# Substitutions in an antibody Fv directed at a cyclin-dependent kinase regulatory subunit

The target is the cyclin-dependent kinases regulatory subunit from Sauria. Its binding site combines strands bearing aromatic and aliphatic side chains with loops that carry several acidic residues.

Target sequence: MAHKQIYYSDKYDDEEFEYRHVMLPKDIAKLVPKTHLMSESEWRNLGVQQSQGWVHYMIHEPEPHILLFRRPLPKKPEK

Starting Fv: VH: QVQLVQSGAEVKKPGASVKVSCKASGYSLAGDFINWVRQAPGQGLEWMGDILIASGYTQYDKKFQGRVTMTRDTSISTAYMELSRLRSDDTAVYYCAREDLRPYSGLAFDVWGQGTTVTVSS VL: DIQMTQSPSFLSASVGDRVTITCRASQGIKNNLAWYQQKPEKAPKRLIYANKPSNSGVPSRFSGSGSGTEFTLTISSLQPEDFATYYCQQGKSSPRTFGQGTKLEIK

Predicted structure:
């Protein structure tokens, strides 16, 4: 069994949000709550290290070791 | 206007391999899970596995473990499914499908490719 | 693995009828259920996700109900274009699994 660090995807976006996913090793993934979306302190306690503003916005129940994050894009400048 | 466009029909002999492509049109696959589902003639839908495009992480149904490989090329927004050591009961239509990751979307497959018919005959 | 069992496998009904299709999961899946419609020689099309009433470009005559292990798709007034095979699918765990399908014929 390969021991892997936490993987951080590149960012991707739509018109409103930027997104990222984070993949946890098996040991840490067991600690992911199955009943609620994690607060910032909760996912930082799992060892996830990223800037402020990221929200754990959805549980991917079939593959719960994959954490789905988003944050709002900066507002477009007014013309 | 989001579409998944699959490669054309294939005819193979037992023991061969087939590689089906699934190209996104109108958007980038970057954050998607692409699922592969097959349907034998007159039969139901059978999930084969998925790939998370940004990372290349895959998960396969145990029925196909060891025979299926799912890959992607992010530079051309294309996912691939390769099935090896083909048997006649692998004759089916093979679909790729995008998992809907928007909040409150239920992780259902919201965009499907048109299907690729693979015929395996001895 | 979570097995999905649909009933009936075959259903014949008239235009205007109310029809129901049932899907049963072998384990609790909460609301992680989707319904698909498939017409001959076409890819499946999503109708309903997470047991929500239809409200995303799907005709209002399609609705879903249930939770846990037992789920129902209802077509309140059957139209000629509703001739198809219907599948349920659980989204709770891998492998994703489908019901065996319900073929709906219109008289």
């Amino acid at each position: 069994m390969a021991h892997k660090q936490i993987y951080y995807s590149d960012k991707y976006d739509d018109e409103e949000f930027e997104y990222r996913h984070v993949m946890l090793p098996k040991d840490i993934a067991k600690l992911v709550p199955k009943t609620h979306l994690m607060s910032e302190s909760e996912w930082r306690n799992l060892g996830v290290q990223q800037s402020q503003g990221w929200v754990h916005y959805m549980i991917h129940e079939p593959e719960p070791h994959i954490l789905l994050f988003r944050r709002p894009l900066p507002k477009k400048p007014e013309k | 206007q989001v579409q998944l466009v699959q490669s054309g029909a294939e005819v193979k002999k037992p023991g061969a391999s087939v590689k089906v492509s699934c190209k996104a049109s109108g958007y980038s696959l970057a954050g998607d899970f692409i699922n592969w589902v097959r349907q034998a003639p007159g039969q139901g839908l059978e999930w084969m596995g998925d790939i998370l495009i940004a990372s290349g992480y895959t998960q396969y149904d145990k029925k196909f473990q060891g025979r299926v490989t799912m890959t992607r090329d992010t530079s051309i927004s294309t996912a691939y499914m390769e099935l090896s050591r083909l048997r006649s009961d692998d004759t089916a239509v093979y679909y790729c499908a995008r998992e809907d990751l928007r909040p409150y979307s239920g992780l259902a497959f919201d965009v499907w490719g048109q299907g690729t018919t693979v015929t395996v005959s001895s | 693995d979570i097995q999905m069992t649909q009933s009936p496998s075959f259903l014949s009904a008239s235009v205007g009828d109310r029809v129901t299709i049932t899907c049963r999961a072998s384990q609790g899946i909460k609301n992680n259920l989707a319904w698909y419609q498939q017409k001959p020689e076409k890819a499946p099309k999503r109708l309903i996700y997470a047991n929500k009433p239809s409200n995303s470009g799907v005709p209002s005559r399609f609705s879903g109900s249930g939770s846990g292990t037992e789920f129902t798709l209802t077509i309140s007034s059957l139209q000629p274009e509703d001739f198809a095979t219907y599948y349920c699918q659980q989204g709770k765990s891998s492998p994703r699994t489908f019901g065996q399908g319900t073929k709906l014929e219109i008289k």

All structures and binding outcomes here are computed from modeled interfaces, not measured. Binder residues are marked HC (heavy chain) or LC (light chain), and numbering is sequential along each chain rather than by an antibody scheme. Each variant is built on and compared with the incumbent, the best design so far.

## 1. HC F33R + HC S55T

The binder bearing HC F33R + HC S55T is predicted to stick to the target less well than the starting design. Originally, HC Phe33 rests against target His60 and Ile66, and HC Ser55 against target Tyr7. The variant cannot be placed reliably. A charged side chain may suit the surface at target Ile66 poorly, although neither substitution is tested alone.

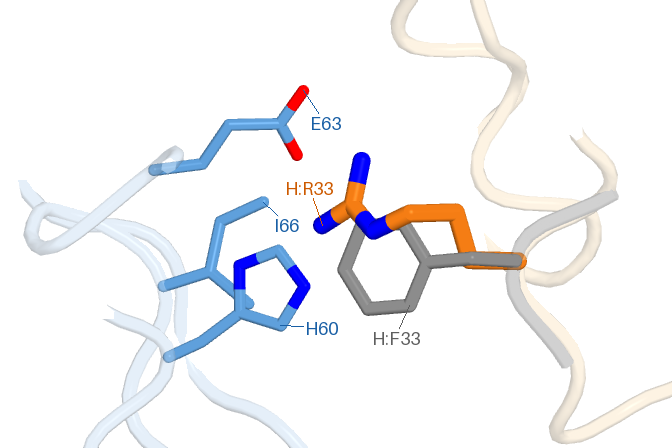
HC F33R overlaid on the incumbent's pose, with the old side chain gray, the new one orange and target His60, Glu63 and Ile66 blue. Dashes in these pictures mark polar contacts in a single prediction; the description keeps to bonds found in a majority of the models.

## 2. HC F33N + HC A54L

When HC F33N + HC A54L is introduced, the predicted complex is weaker. A small amide replaces the ring that meets target His60 and Ile66, while leucine enlarges HC Ala54, which only grazes target Tyr7, Ser9 and His21. The new contacts are uncertain, but lost aromatic packing and added crowding are both plausible.

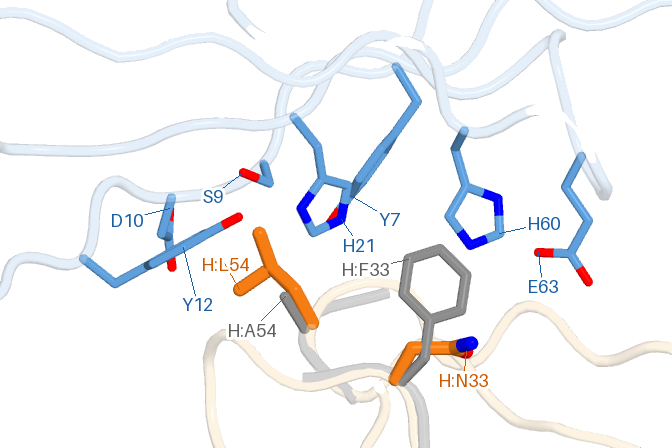
HC F33N + HC A54L overlaid on the incumbent's pose, near target Tyr7, Tyr12, His21 and His60.

## 3. HC F33R + LC S93I

HC F33R + LC S93I is evaluated for binding, and the prediction is unfavorable. LC Ser93 makes only marginal contact with target Pro62, and the variant has no dependable bound structure. Three unfavorable pairs now share the loss of HC Phe33, suggesting that its ring matters. The starting design remains the incumbent.

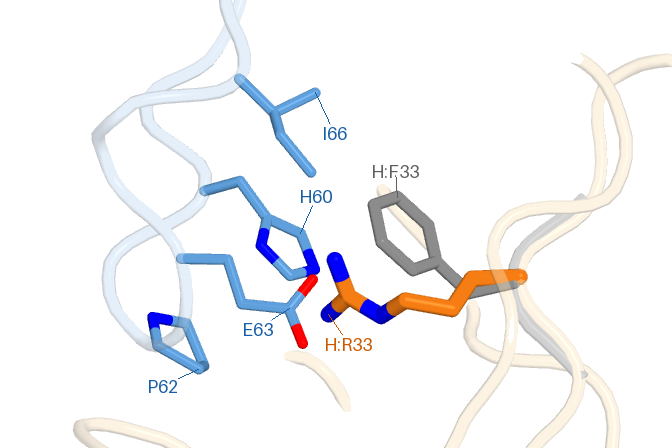
HC F33R overlaid on the incumbent's pose, near target His60, Pro62, Glu63 and Ile66.

## 4. LC N32L + LC G91A

As far as predicted binding goes, LC N32L + LC G91A is beneficial. LC Asn32 only brushes target Glu61, whereas leucine packs against it, plausibly using the glutamate's methylene groups. LC Ala91 keeps glycine's light contact with target Pro62 and also grazes Glu61.

Elsewhere, HC Leu101 gains a backbone hydrogen bond to target Tyr57, and HC Leu107 loses its packing against target Pro62. A closer fit around target Glu61 may explain the gain, though the credit cannot be divided. Both substitutions are carried forward.

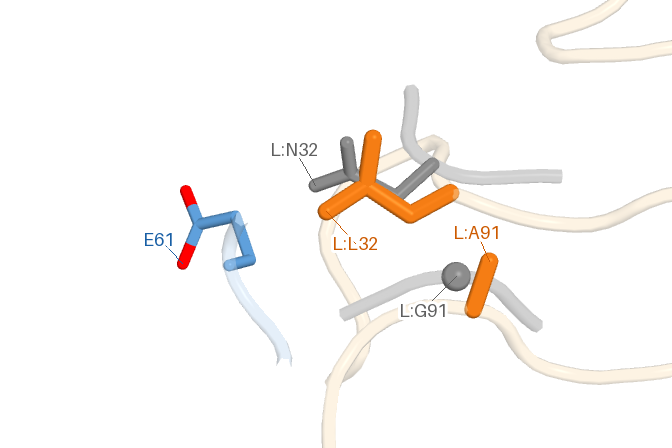
LC N32L + LC G91A beside target Glu61.

## 5. LC A91W + LC R96H

With LC A91W + LC R96H, predicted affinity is greatly diminished. In the incumbent, LC Arg96 lies against target Pro62, and LC Ala91 skims target Glu61 and Pro62. No trustworthy pose emerges for the variant. Tryptophan may be too large here, and histidine lacks arginine's reach and steady positive charge beside an acidic loop.

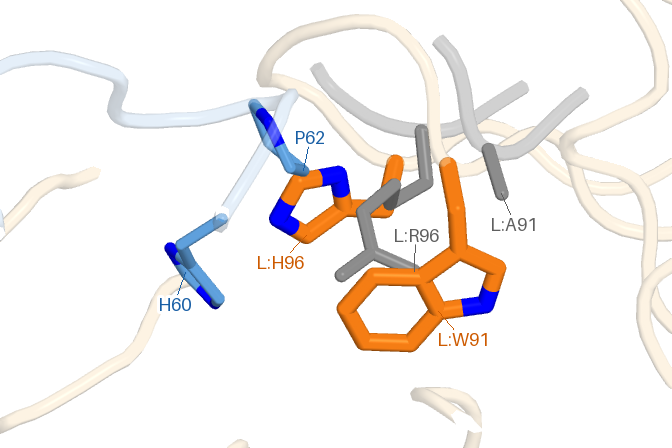
LC A91W + LC R96H beside target His60 and Pro62.

## 6. HC R102Y + LC K92Y

With HC R102Y + LC K92Y, the binder is expected to bind far less avidly. Beforehand, HC Arg102 contacts target Tyr19, while LC Lys92 lies along target Glu61 and forms a salt bridge with it. Two positive charges disappear together, but without a reliable structure this pair cannot show which substitution is costly.

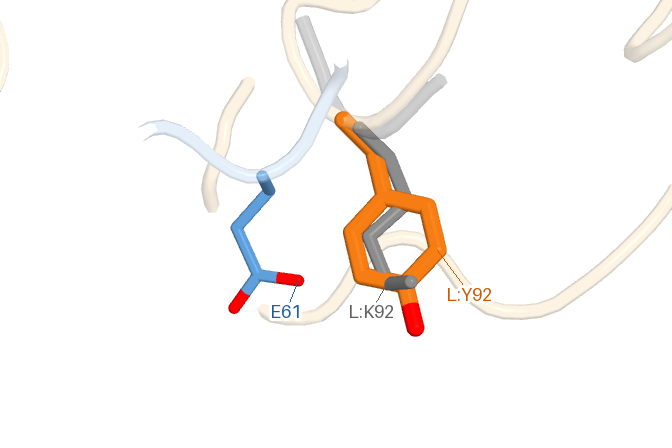
LC K92Y overlaid on the incumbent's pose, near target Glu61.

## 7. LC K92N + LC R96T

The binder bearing LC K92N + LC R96T is predicted to hold the target far less well than the incumbent. Short, neutral side chains replace those that engage target Glu61 and Pro62, and their contacts cannot be assigned. As in variant 5, removing LC Arg96 may leave this target loop poorly supported.

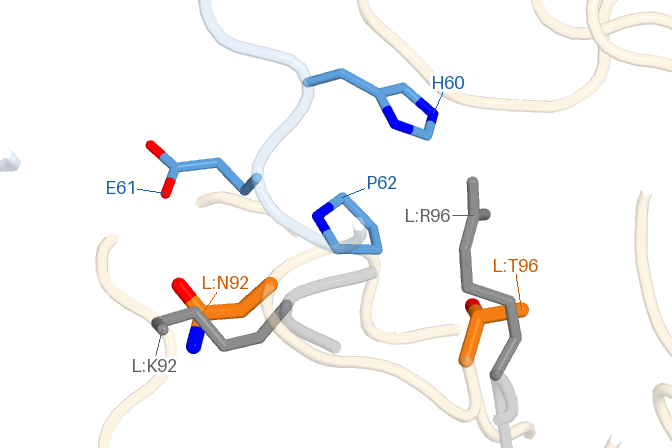
LC K92N + LC R96T beside target His60, Glu61 and Pro62.

## 8. HC P103A + LC K92Y

When HC P103A + LC K92Y is introduced, the modeled complex is tighter. HC Pro103 sits against target Tyr19 and Tyr57, whereas alanine merely brushes target Met58. LC Tyr92 gives up the salt bridge to target Glu61 but still packs against that residue.

These contacts do not readily explain the gain, though removing proline might let CDR-H3 settle differently. The salt bridge appears dispensable, which points to HC R102Y as the likelier liability in variant 6. This variant becomes the incumbent.

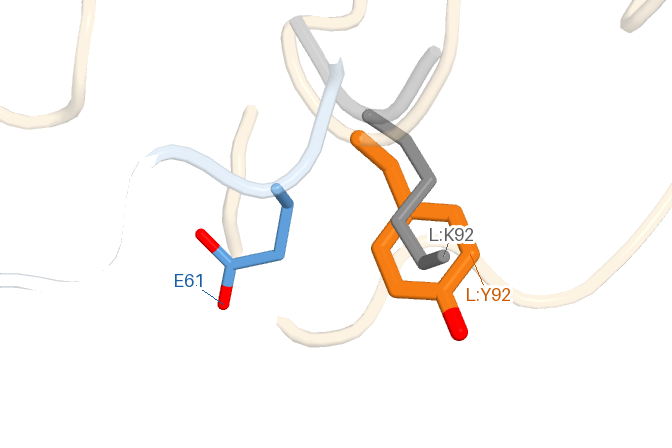
LC K92Y beside target Glu61.

## 9. HC R102V

Evaluated alone, HC R102V receives a strongly unfavorable binding prediction. Valine contacts target Tyr19 just as arginine does, so that contact is not sufficient. Target Asp13 and Asp14 lie nearby, and arginine's long, cationic side chain may complement them, although no salt bridge is modeled.

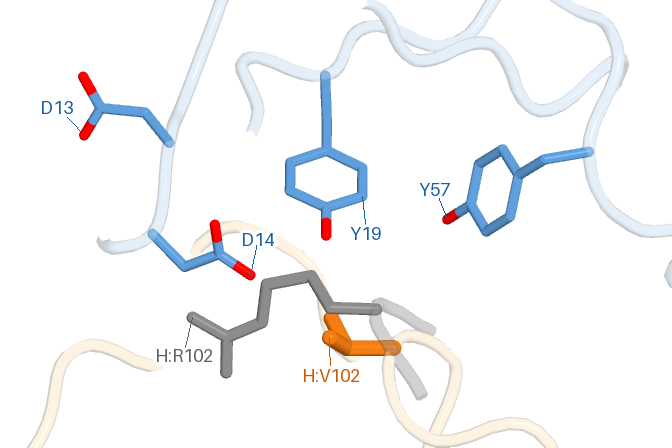
HC R102V beside target Asp13, Asp14, Tyr19 and Tyr57.

## 10. HC S55H + HC R102I

For predicted binding, HC S55H + HC R102I is highly detrimental. HC His55 keeps serine's contact with target Tyr7 but trades packing and a hydrogen bond at target His21 for contact with Met23. HC Ile102 reaches target Tyr12 and Asp14 as well as Tyr19. Meanwhile, HC Phe33 gains packing with target Ile66, and HC Ala54 loses it with target Tyr12. The added nonpolar contact apparently cannot offset the lost charge, the lost hydrogen bond, or both.

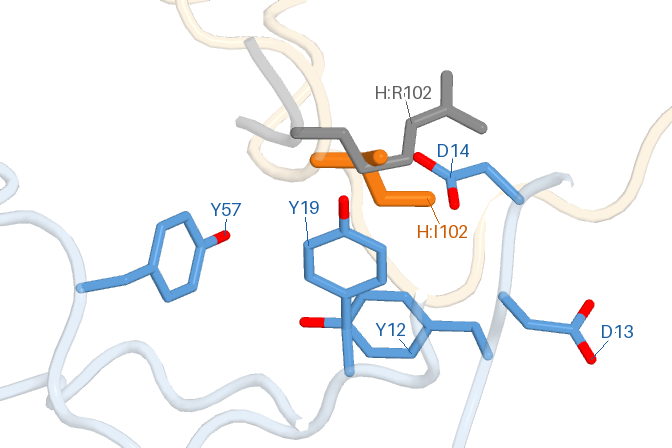
HC R102I beside target Tyr12, Asp13, Asp14 and Tyr19.

## 11. HC R102Q + LC A91L

For HC R102Q + LC A91L, computed affinity falls far below the incumbent's. HC Gln102 retains target Tyr19 and adds Tyr12, while LC Leu91, despite its size, still only skims target Glu61 and Pro62. LC Arg96 gains a salt bridge to target Glu63, and HC Ser55 loses packing with target His21. The result is consistent with a neutral polar side chain being no replacement for HC Arg102.

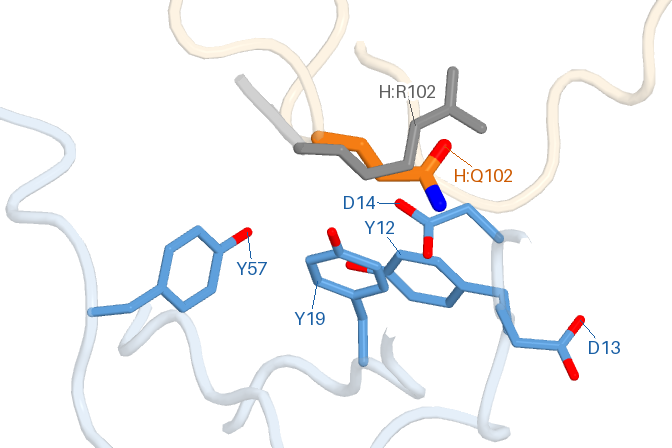
HC R102Q beside target Tyr12, Asp13, Asp14 and Tyr19.

## 12. HC L52H + HC R102W

With HC L52H + HC R102W, the binder is predicted to bind much less avidly. In the incumbent, HC Leu52 nestles against target His21 and Ile66, and HC Arg102 against target Tyr19. The variant's placement is uncertain. Losing arginine could suffice, and a polar ring in place of leucine may add to the cost.

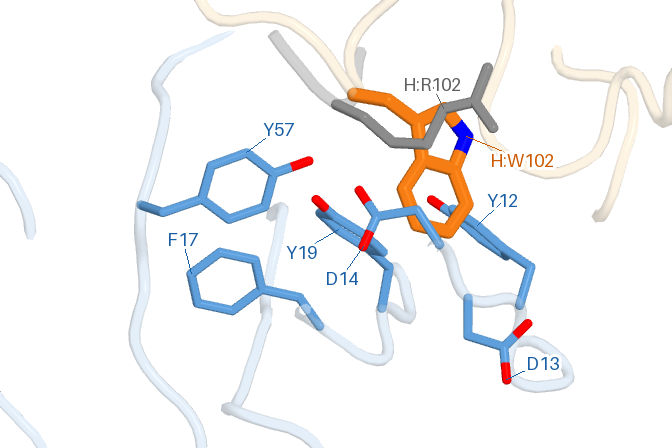
HC R102W overlaid on the incumbent's pose, near target Asp13, Asp14, Phe17 and Tyr19.

## 13. HC L107Y

The binder bearing HC L107Y is expected to stick far less well than the incumbent. Leucine packs against target Met58. Tyrosine instead lies along target Ile59 through Pro62 and hydrogen-bonds to the Ile59 backbone. HC Phe33 gains contact with target Ile66, but HC Ser55 loses both its hydrogen bond and its packing with target His21. The larger ring may shift the Fv, making local contacts at the expense of better ones.

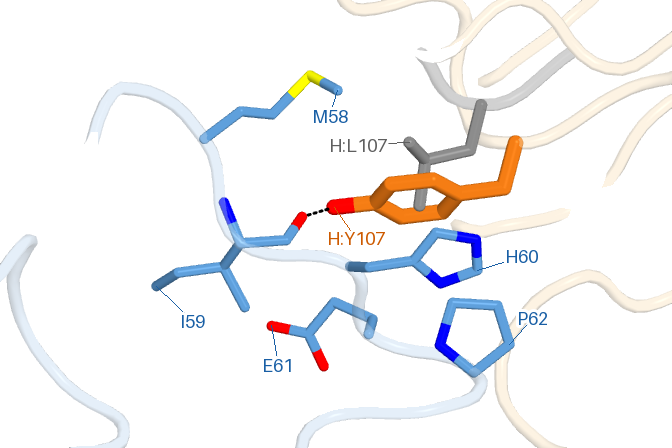
HC L107Y beside target Met58, Ile59, His60, Glu61 and Pro62.

## 14. LC S94M + LC R96Y

When LC S94M + LC R96Y is introduced, the predicted complex is much weaker. LC Ser94 lightly touches target Pro62 and LC Arg96 rests against it, but their replacements cannot be located with confidence. Every pair that removes LC Arg96 fares very poorly, suggesting a need for its charge near target Glu63, though it is never changed alone.

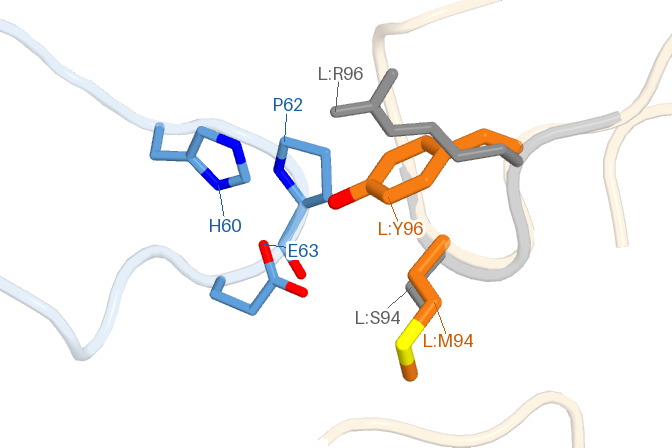
LC S94M + LC R96Y overlaid on the incumbent's pose, near target His60, Pro62 and Glu63.

## 15. HC A103R

HC A103R is assessed for binding, and the computed verdict is favorable. Arginine, like alanine, only grazes target Met58, so direct contacts do not explain the gain. Longer-range attraction to the site's acidic residues is one possibility. The substitution is kept.

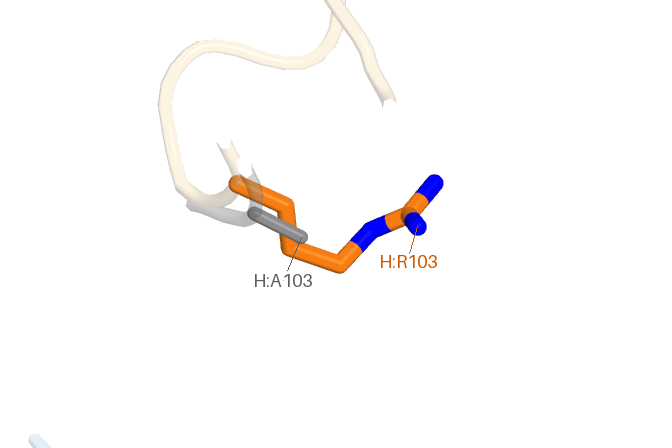
HC A103R, with no target residue close enough to be drawn.

## The final design and the target's preferences

Variant 15 is the best design overall. It differs from the start by HC P103R + LC N32L + LC G91A + LC K92Y and is predicted to bind far better, with a confidently modeled interface.

Final Fv: VH: QVQLVQSGAEVKKPGASVKVSCKASGYSLAGDFINWVRQAPGQGLEWMGDILIASGYTQYDKKFQGRVTMTRDTSISTAYMELSRLRSDDTAVYYCAREDLRRYSGLAFDVWGQGTTVTVSS VL: DIQMTQSPSFLSASVGDRVTITCRASQGIKNLLAWYQQKPEKAPKRLIYANKPSNSGVPSRFSGSGSGTEFTLTISSLQPEDFATYYCQQAYSSPRTFGQGTKLEIK

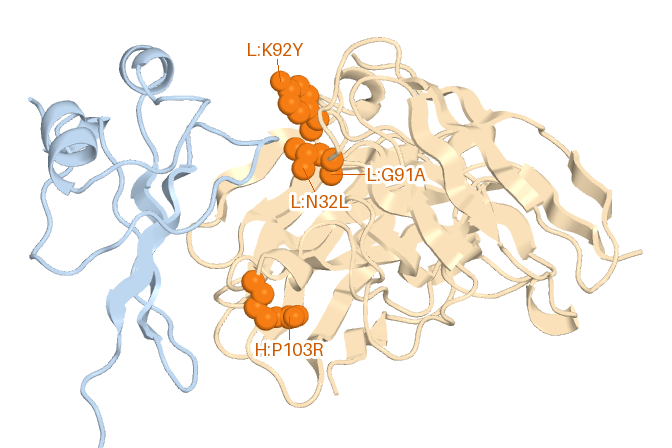
The final complex, with the target pale blue, the binder pale orange and side chains that differ from the start as orange spheres.

On the strands and their neighboring loops, the predictions favor nonpolar packing supported by hydrogen bonds. HC Leu52 covers target His21 and Ile66, and the small HC Ser55 hydrogen-bonds to His21. HC Tyr57, which is never varied, covers target Met23, His65 and Ile66. Beside target Tyr19, arginine is strongly preferred at HC 102, and it is also favored over alanine at HC 103.

Along target Met58 to Glu63, the predictions favor a mixture of hydrophobic and cationic side chains. HC Phe33 presents a ring to target His60 and Glu63, and HC Leu107 fits against target Met58 and His60. Leucine at LC 32 and tyrosine at LC 92 pack against target Glu61, with a small alanine nearby at LC 91 and a salt bridge from LC Lys30. LC Arg96 hydrogen-bonds to target His60, rests on Pro62 and pairs with Glu63.

The predictions argue most directly against replacing HC Arg102 or enlarging HC Leu107 to tyrosine, even when the change adds contacts. On the evidence of paired substitutions, they also disfavor polar replacements for HC Phe33 and the removal of LC Arg96.